Minibinder design against Buchnera aphidicola peptidoglycan-associated lipoprotein

Target sequence: MKSKKIFKILTLLLPMITTFSCSFPKNKLNSNNVDTFYEQETNKSKQQLTNFSEDNFDETLEKLKKGNTIYFPFNNHQVNSKYAKNLNDLAQFLCHHSNQKIMIEGHTDSRGTNKYNMYLGQKRADSVKLYLESKGVSNQQITTVSYGSSKPVAHGNKENSYSKNRRSVIIYQ

Starting binder, 74 residues: MKKEGPKIKPKDFVEMGKELKAFAKDEAKEELEDFYQFAKKFTEDEEELKKMEKLRKKLKKAIEKGDLDEVEEP

This is the structural model for those sequences.
């Protein structure tokens, strides 16, 4: 009686906390000097978006598709911070378009066993998913899949080829 | 048609353990657990599961000692 009611009441109160999801970081409270610089750049971006019309779904989607690939170092599945802007833009897009779904494919180079590469590919795809979820994207909008080393984009046994294969690829559905 | 996961056998688990040399010890232990859970999802043979749990324990100790290359296939 008491613990079950408390559990359900906590679940109902979580919607208030969940409203943080897409406007997520209350981070503007953290810093004074850097925030001032960011505010200036953010205001310019807002002004440009207002000037271009609210019907820019196709234009925004086309832009996002050009940066749909995240690359990884050897045997690594952490998303490099250099992708933060692109992934933040994607997260904003997905939050504004809750019916838009994506699939994130994970890929590896050919070194190591196929089965380890299936695991590593999955971790790479999941790392991108976790990043987007940390920015407020619903897990219902994101599916991950691993192909391991079975779908290379470059062939060869040198770093030039390996680095092109170590990737996650975002597919819009 | 839903996908098929990779069938993972004890020898695959040993080979995976060698890849953990690229990680710091605490990270390697976390990767080992993640890989074990991944492999468990795709292993239906109870004898292979028992072998992999045994190997998981061996690999965890090998990570602590820094001798991952000495873990052998069952």
């Amino acid at each position: 009686m008491k613990s079950k009611k408390i559990f359900k009441i906590l679940t109902l109160l979580l919607p208030m906390i969940t409203t943080f999801s897409c406007s997520f970081p209350k981070n503007k409270l953290n810093s004074n000097n850097v925030d001032t610089f960011y505010e200036q750049e953010t205001n310019k971006s807002k002004q440009q978006l207002t000037n271009f019309s609210e019907d820019n779904f196709d234009e925004t989607l086309e832009k996002l598709k050009k940066g749909n690939t995240i690359y990884f170092p050897f045997n690594n599945h952490q998303v490099n911070s250099k992708y933060a802007k692109n992934l933040n833009d994607l997260a904003q897009f997905l939050c504004h378009h809750s019916n838009q779904k994506i699939m994130i494919e994970g890929h590896t180079d050919s070194r190591g066993t196929n089965k380890y590469n299936m695991y590593l590919g999955q971790k790479r795809a999941d790392s991108v998913k976790l990043y987007l979820e940390s920015k407020g994207v619903s897990n219902q909008q994101i599916t991950t899949v691993s192909y391991g080393s079975s779908k290379p984009v470059a062939h060869g046994n040198k770093e030039n080829s390996y680095s092109k294969n170590r990737r996650s690829v975002i597919i819009y559905q | 048609m839903k996908k098929e996961g990779p069938k993972i056998k004890p020898k695959d688990f040993v080979e995976m353990g060698k890849e953990l040399k690229a990680f710091a010890k605490d990270e390697a232990k976390e990767e080992l657990e993640d890989f074990y859970q991944f492999a468990k999802k795709f292993t239906e043979d109870e004898e292979e599961l028992k072998k992999m749990e045994k190997l998981r324990k061996k690999l965890k100790k090998a990570i602590e000692k820094g001798d991952l290359d000495e873990v052998e296939e069952p």

The site on the lipoprotein combines a helical face (Lys115, Tyr116, Met118, Tyr119, Gln122, Lys123) with loop residues Phe74, Asn75, His77, Gly112 and Thr113. All structures and binding changes here are computed predictions, not observations.

In the starting binder, Pro6, Lys7 and Asp12 gather around target Lys115. Met16 and Glu19 of helix 1 rest on target Tyr116, and Phe23 meets target Asn75. Helix 2 sets Glu31, Asp34, Phe35 and Phe38 around target Tyr119. Every replacement is in the binder and is made on the current lead, the best design so far.

Candidate 1. With F38Y, predicted binding comes out stronger than for the starting design. The helix 2 ring stays against target Tyr119 and Gln122 but leaves Met118. Its added hydroxyl may suit the polar surroundings of the glutamine, although no new hydrogen bond appears. F38Y is carried forward.

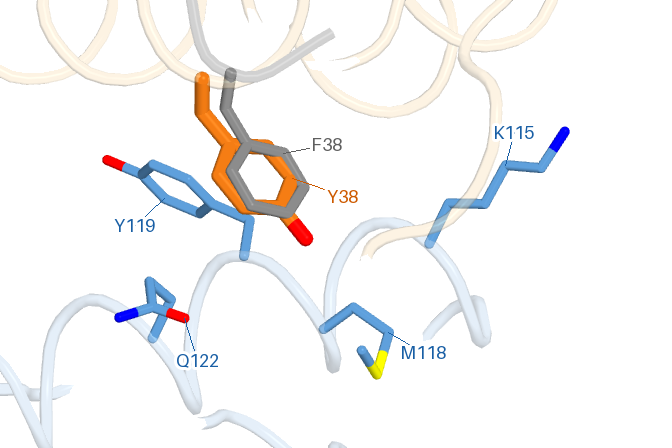
F38Y, with the old side chain in gray, the new one in orange, and target Lys115, Met118, Tyr119 and Gln122 in blue. Each close-up shows one of several predicted models, with close polar atoms joined by dashes; the description keeps to bonds found in a majority of the models.

Candidate 2. The predicted effect of K7R, M16Y and E19A is sharply reduced target engagement relative to the current lead. Beforehand, loop residue Lys7 makes a backbone hydrogen bond with target Lys115, Met16 lies against target Lys115, Tyr116 and Tyr119, and Glu19 shares Tyr116. The variant cannot be placed reliably. Crowding at position 16 or the missing carboxylate at 19 could be responsible, and the lead stands.

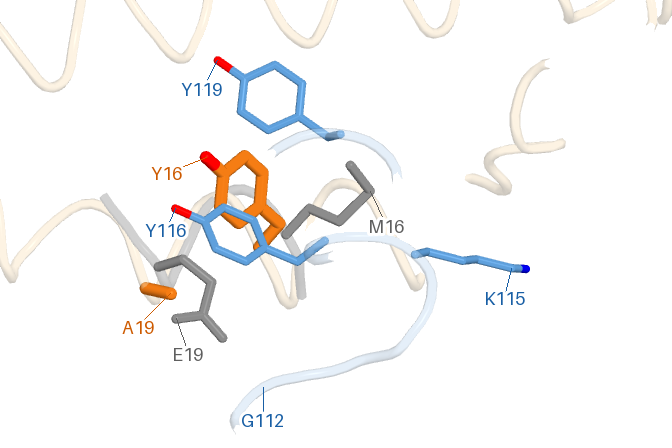
M16Y and E19A laid onto the earlier pose, beside target Lys115, Tyr116 and Tyr119.

Candidate 3. In terms of predicted binding, E19N is a large step backward from the current lead. Binder Glu19 leans on target Tyr116, whereas asparagine leaves the complex without a dependable arrangement. Asparagine is both shorter and neutral, so reach, charge or both may matter. Glu19 stays.

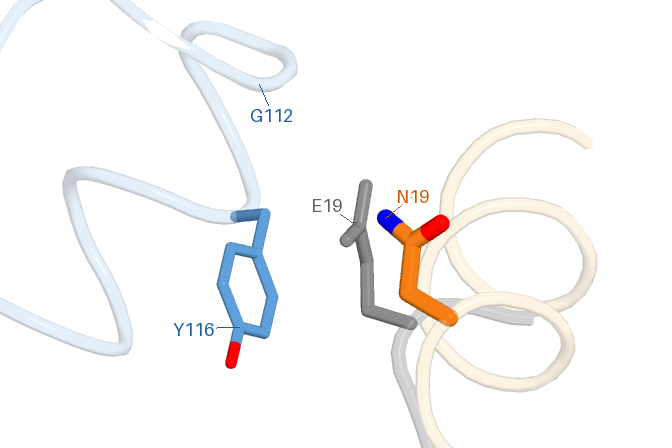
E19N laid onto the earlier pose, near target Gly112 and Tyr116.

Candidate 4. With D12E, E31I, F35M and F42Y, modelled binding comes out about equal to the current lead. The binder, however, sits differently. Position 12 trades a salt bridge with target Lys115 for one with Arg111 and touches Phe74. Ile31, unable to make the glutamate's hydrogen bonds to target His77 and Tyr119, lies on Lys115. Position 35 moves from target Tyr119 to Tyr116, and 42 remains off the interface. The new contacts seem to offset the lost ones, and nothing is kept.

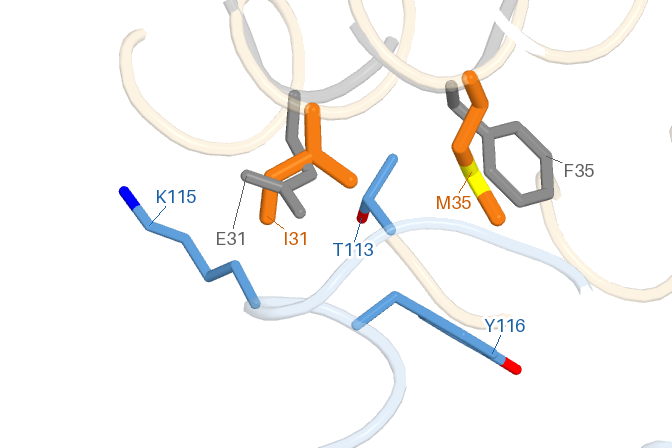
E31I and F35M near target Thr113, Lys115 and Tyr116, with the old binder laid onto the new pose.

Candidate 5. E27Q, Y38W and E44D leave predicted engagement comparable to the current lead. Trp38 covers target Met118 and Tyr119, where tyrosine covers Tyr119 and Gln122, while binder positions 27 and 44 make no lasting contact. Binder Met16 and Glu31 lose their packing against target Tyr119, perhaps cancelling any benefit of the larger ring. The lead is unchanged.

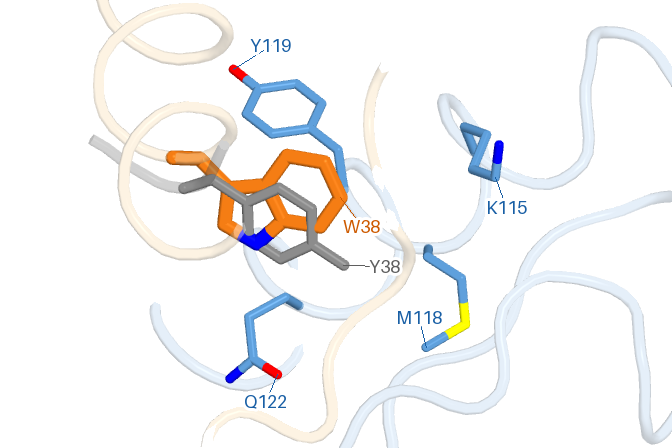
Y38W beside target Met118, Tyr119 and Gln122.

Candidate 6. For computed binding, A22L is a step backward from the current lead. Ala22 in helix 1 only grazes target Asn75, while leucine reaches both Phe74 and Asn75. The binder also shifts, and its Met16 comes away from target Tyr119, so the local gain may cost fit elsewhere. This candidate is set aside.

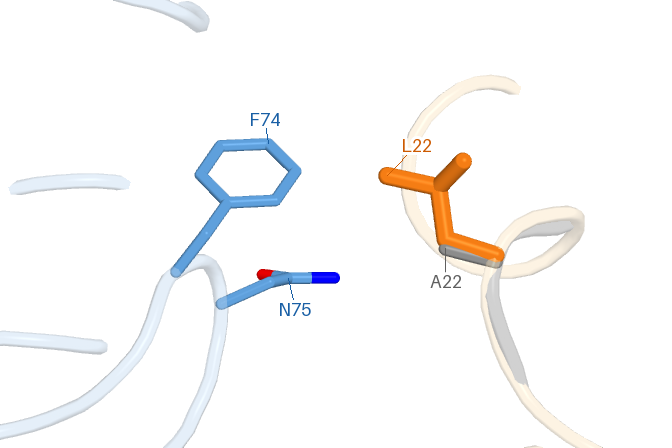
A22L near target Phe74 and Asn75, with the old binder laid onto the new pose.

Candidate 7. With A22L, E30K and Y38W, predicted binding comes out stronger than for the current lead. Leu22 again reaches target Phe74 and Asn75, Trp38 exchanges target Gln122 for Met118 while keeping Tyr119, and position 30 has no persistent partner. This time binder Met16 stays on target Tyr119. Neither larger side chain brings a gain in its earlier setting, so they may work together, or the charge reversal at 30 may help. All three are carried forward.

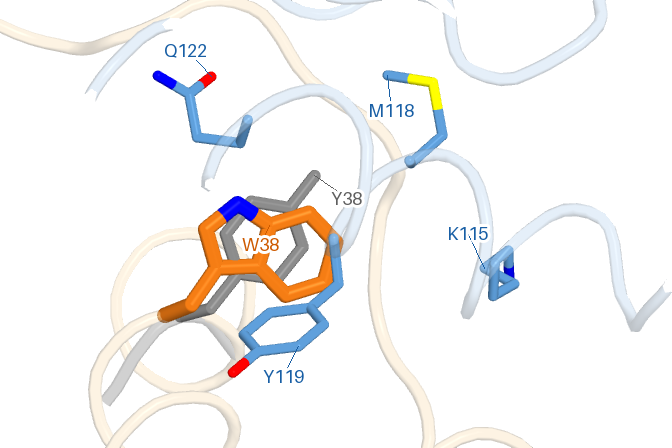
Y38W near target Met118, Tyr119 and Gln122, with the old binder laid onto the new pose.

Candidate 8. M16F, E19M and E31I greatly reduce modelled engagement relative to the current lead. In the lead, Met16 nestles among target Lys115, Tyr116 and Tyr119, Glu19 hydrogen-bonds to the backbone of target Thr113, and Glu31 to target His77 and Tyr119. Hydrophobic side chains are poor substitutes for those carboxylates, which may explain why no credible complex emerges. None is kept.

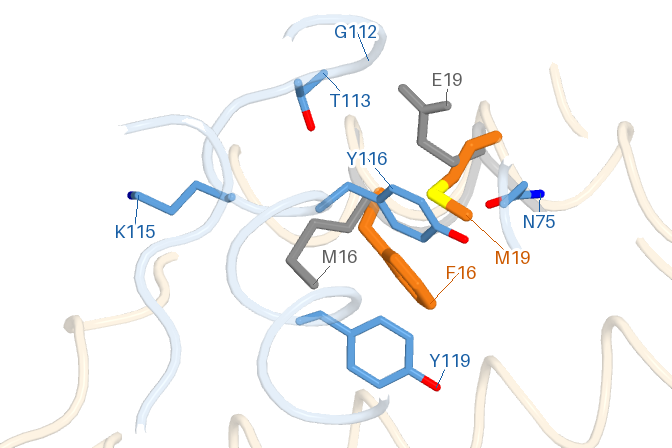
E19M and M16F laid onto the earlier pose, near target Thr113, Lys115, Tyr116 and Tyr119.

Candidate 9. In terms of predicted binding, K3L, K7E, W38L and E46N fall far behind the current lead. The binder's placement becomes uncertain. Leucine offers less surface than Trp38 to target Met118 and Tyr119, and K7E reverses a charge where the binder makes a backbone bond with target Lys115. Either seems a likelier cause than binder positions 3 and 46, which lack regular contacts. The lead holds.

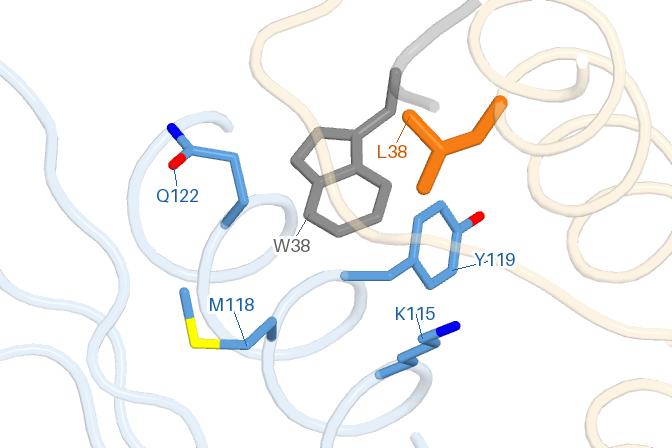
W38L beside target Met118, Tyr119 and Gln122.

Candidate 10. The computed effect of E19Q is far weaker engagement than for the current lead. Binder Glu19 touches target Tyr116 and bonds to the Thr113 backbone; with glutamine, no trustworthy pose is found. Because glutamine keeps the length and much of the shape, the negatively charged carboxylate is probably what matters, which also fits E19N. Glu19 is retained.

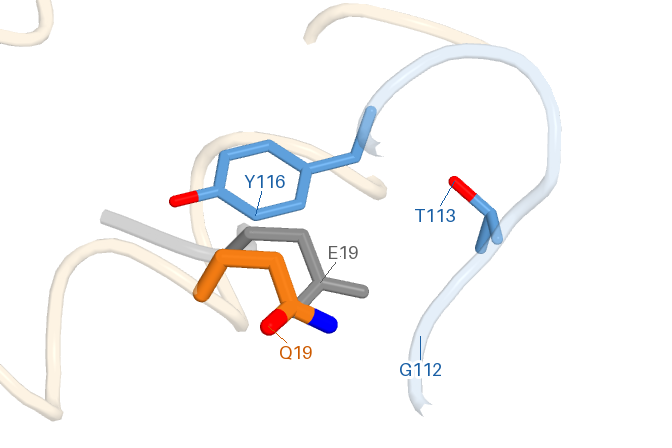
E19Q near target Gly112, Thr113 and Tyr116.

Candidate 11. With M16S, F35Y and L49A, expected binding is about level with the current lead. Ser16 gives up target Lys115 and Tyr119 but keeps Tyr116 and adds a hydrogen bond to Thr113, plausibly an even trade. The ring at binder position 35 stays on target Tyr119, and position 49 in helix 3 remains out of contact. The replacements are not adopted.

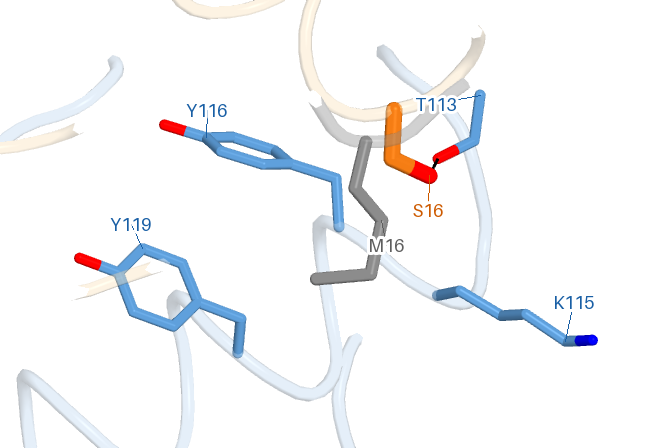
M16S beside target Thr113, Lys115, Tyr116 and Tyr119.

Candidate 12. For predicted binding, E19M, W38F and E46F are a major loss against the current lead. No well-defined complex results. Phenylalanine shrinks the ring facing target Met118 and Tyr119, but the starting binder docks with it, and position 46 is off the interface. Losing the Glu19 bond to target Thr113 is therefore the more plausible cause. The lead stays.

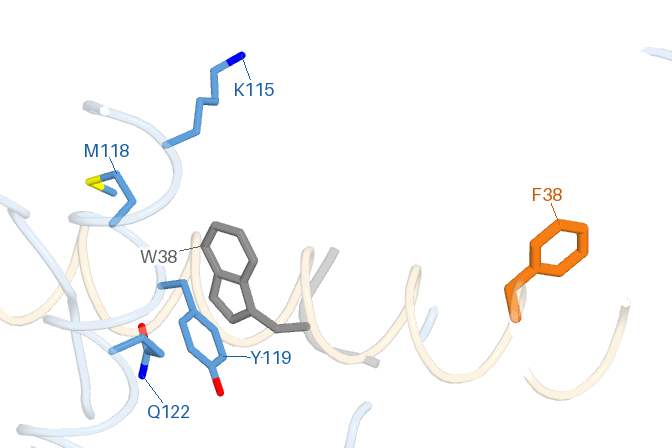
W38F laid onto the earlier pose, near target Met118, Tyr119 and Gln122.

Candidate 13. E19K, D34E and E46I cut modelled engagement severely relative to the current lead. The pose is unresolved. Lys19 reverses the charge beside target Thr113 and Tyr116, and the longer Glu34 may disturb the salt bridge that Asp34 makes with target Lys123. Binder Glu46 has no stable contact to lose. All three are dropped.

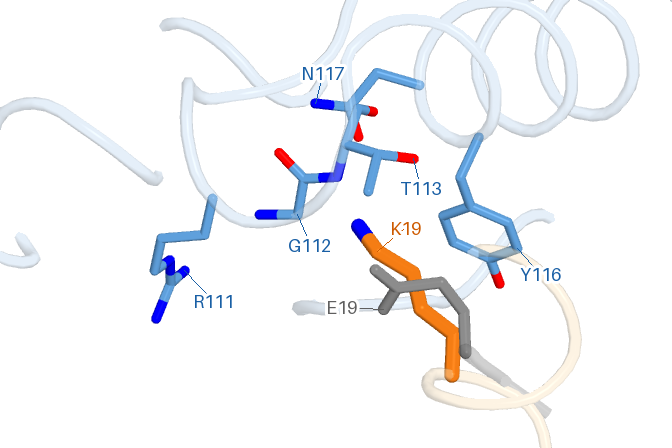
E19K laid onto the earlier pose, near target Arg111, Thr113 and Tyr116.

Candidate 14. With E31Y, K41Y and L49I, predicted binding comes out much weaker than for the current lead. Of the original residues, only Glu31 engages the target, through hydrogen bonds to His77 and Tyr119. A bulky neutral ring may not fit that polar spot, though the variant docks too uncertainly to tell and the other replacements may contribute. The lead is unchanged.

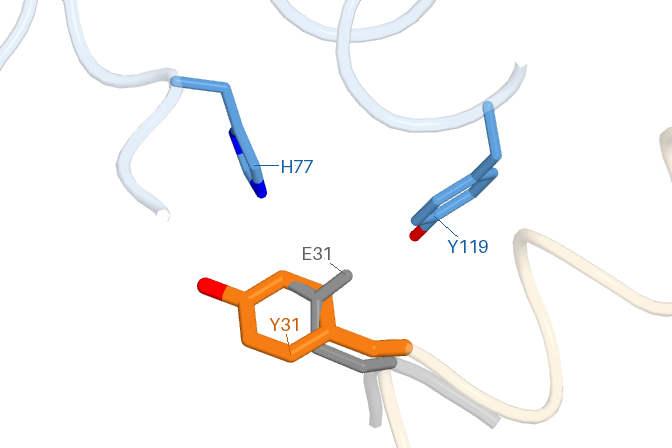
E31Y laid onto the earlier pose, beside target His77 and Tyr119.

Candidate 15. In terms of computed binding, P6Q, E19M, F35E and E46Y are a long step back from the current lead. The set removes Pro6 from target Lys115 and Met118, Glu19 from target Thr113 and Tyr116, and the Phe35 ring from target Tyr119; only position 46 is outside the interface. No reliable pose remains, and the effects of lost packing and lost hydrogen bonding cannot be separated. Nothing is carried forward.

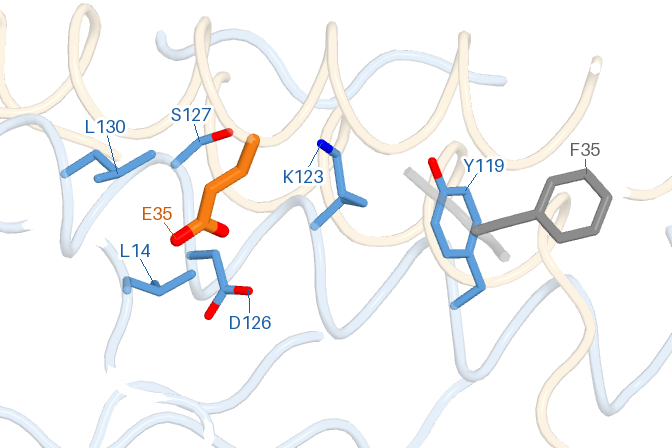
F35E laid onto the earlier pose, near target Tyr119, Lys123 and Asp126.

Candidate 16. K18P, R56K, K57E and K58E improve predicted engagement relative to the current lead. Neither position 18 in helix 1 nor the helix 3 positions hold a target contact, before or after. The binder shifts: Glu31 gains a backbone hydrogen bond with target Tyr119, Met16 leaves target Lys115, and Lys30 approaches the like-charged target Lys123. These mixed changes do not clearly explain the gain, though proline could alter the shape of helix 1. All four are carried forward.

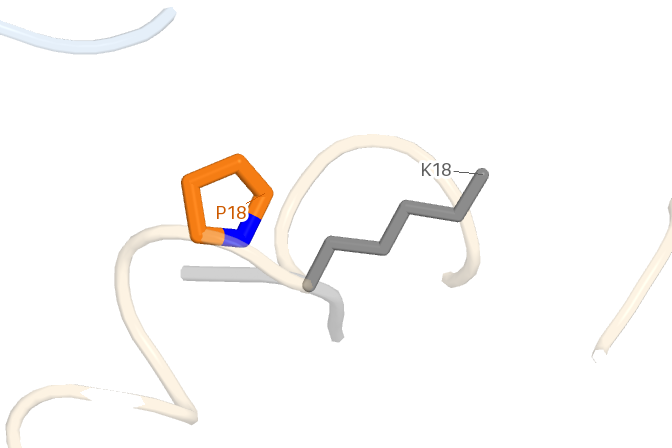
K18P, with the old binder laid onto the new pose and no target residue close enough to draw.

Candidate 17. With K3E, A24S and D67K, modelled binding comes out stronger than for the current lead. All three sit in loops, and neither the old nor the new residues engage the target consistently. The pose adjusts and binder Glu19 gains a backbone hydrogen bond with target Asn75, suggesting an indirect effect. This candidate becomes the lead.

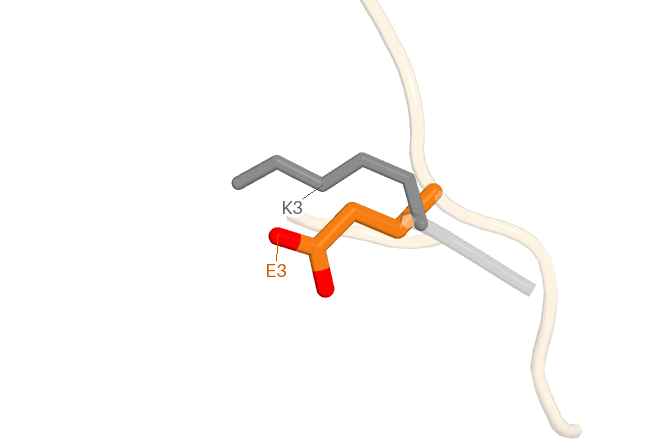
K3E, with no target residue close enough to draw.

Candidate 18. For predicted binding, L22A, E31I and W38F are a large setback from the current lead. They trim the side chains lying on target Phe74 and Asn75 and on Met118, Tyr119 and Gln122, and remove the carboxylate bonded to target His77 and Tyr119. The variant finds no convincing placement. Ala22 and Phe38 both occur in the starting binder, which casts suspicion on Ile31, although candidate 4 accommodates it in another pose. The lead stands.

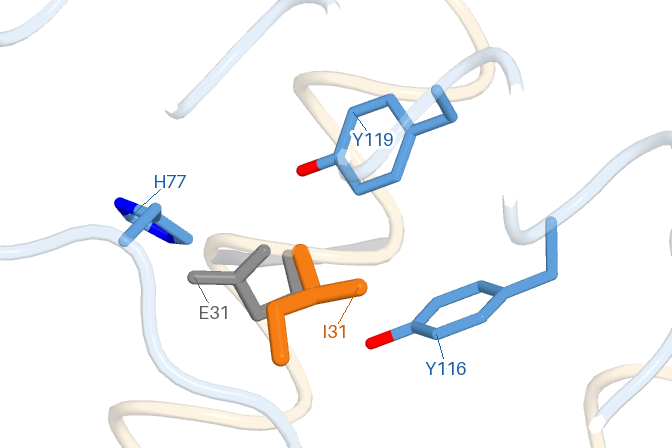
E31I laid onto the earlier pose, near target His77, Tyr116 and Tyr119.

The best design is candidate 17, with a confidently modelled interface and predicted binding far better than at the start. It carries K3E, K18P, A22L, A24S, E30K, F38W, R56K, K57E, K58E and D67K.

Final binder: MKEEGPKIKPKDFVEMGPELKLFSKDEAKKELEDFYQWAKKFTEDEEELKKMEKLKEELKKAIEKGKLDEVEEP

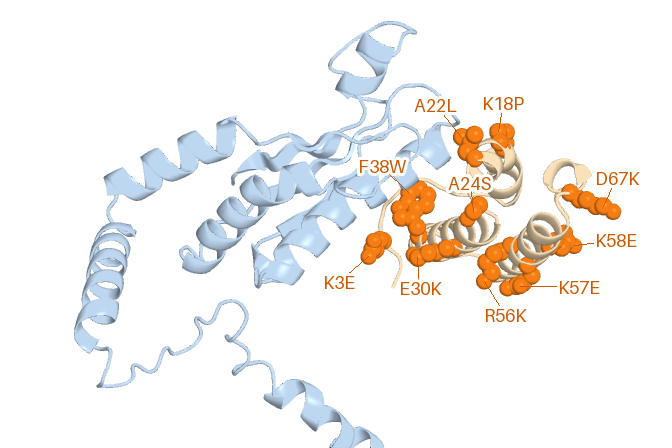
The final complex, with the target in pale blue, the binder in pale orange, and side chains that differ from the start as orange spheres.

The predictions favor a binder that combines well-placed acidic groups with packing around target Tyr116 and Tyr119. Glutamate at binder position 19 has the clearest support, since even its amide analogue is heavily disfavored. Glu31 suits target His77 and Tyr119 in this pose, and Asp12 and Asp34 pair with target Lys115 and Lys123, though none of these three is tested alone. The binder's Pro6, Lys7 and Ile8 complete the surroundings of target Lys115.

For packing, the predictions favor an aromatic ring at binder position 35 and a large aromatic, tyrosine or tryptophan, at 38. Leu22 on target Phe74 and Asn75 is favored alongside Trp38 and Lys30, but not by itself. Position 16 appears to accept methionine or serine, and positions away from the interface can matter, perhaps by adjusting the pose. The changes to avoid are neutralizing or reversing the charge at 19 and, less certainly, putting hydrophobic bulk at 31 or giving up the ring at 38.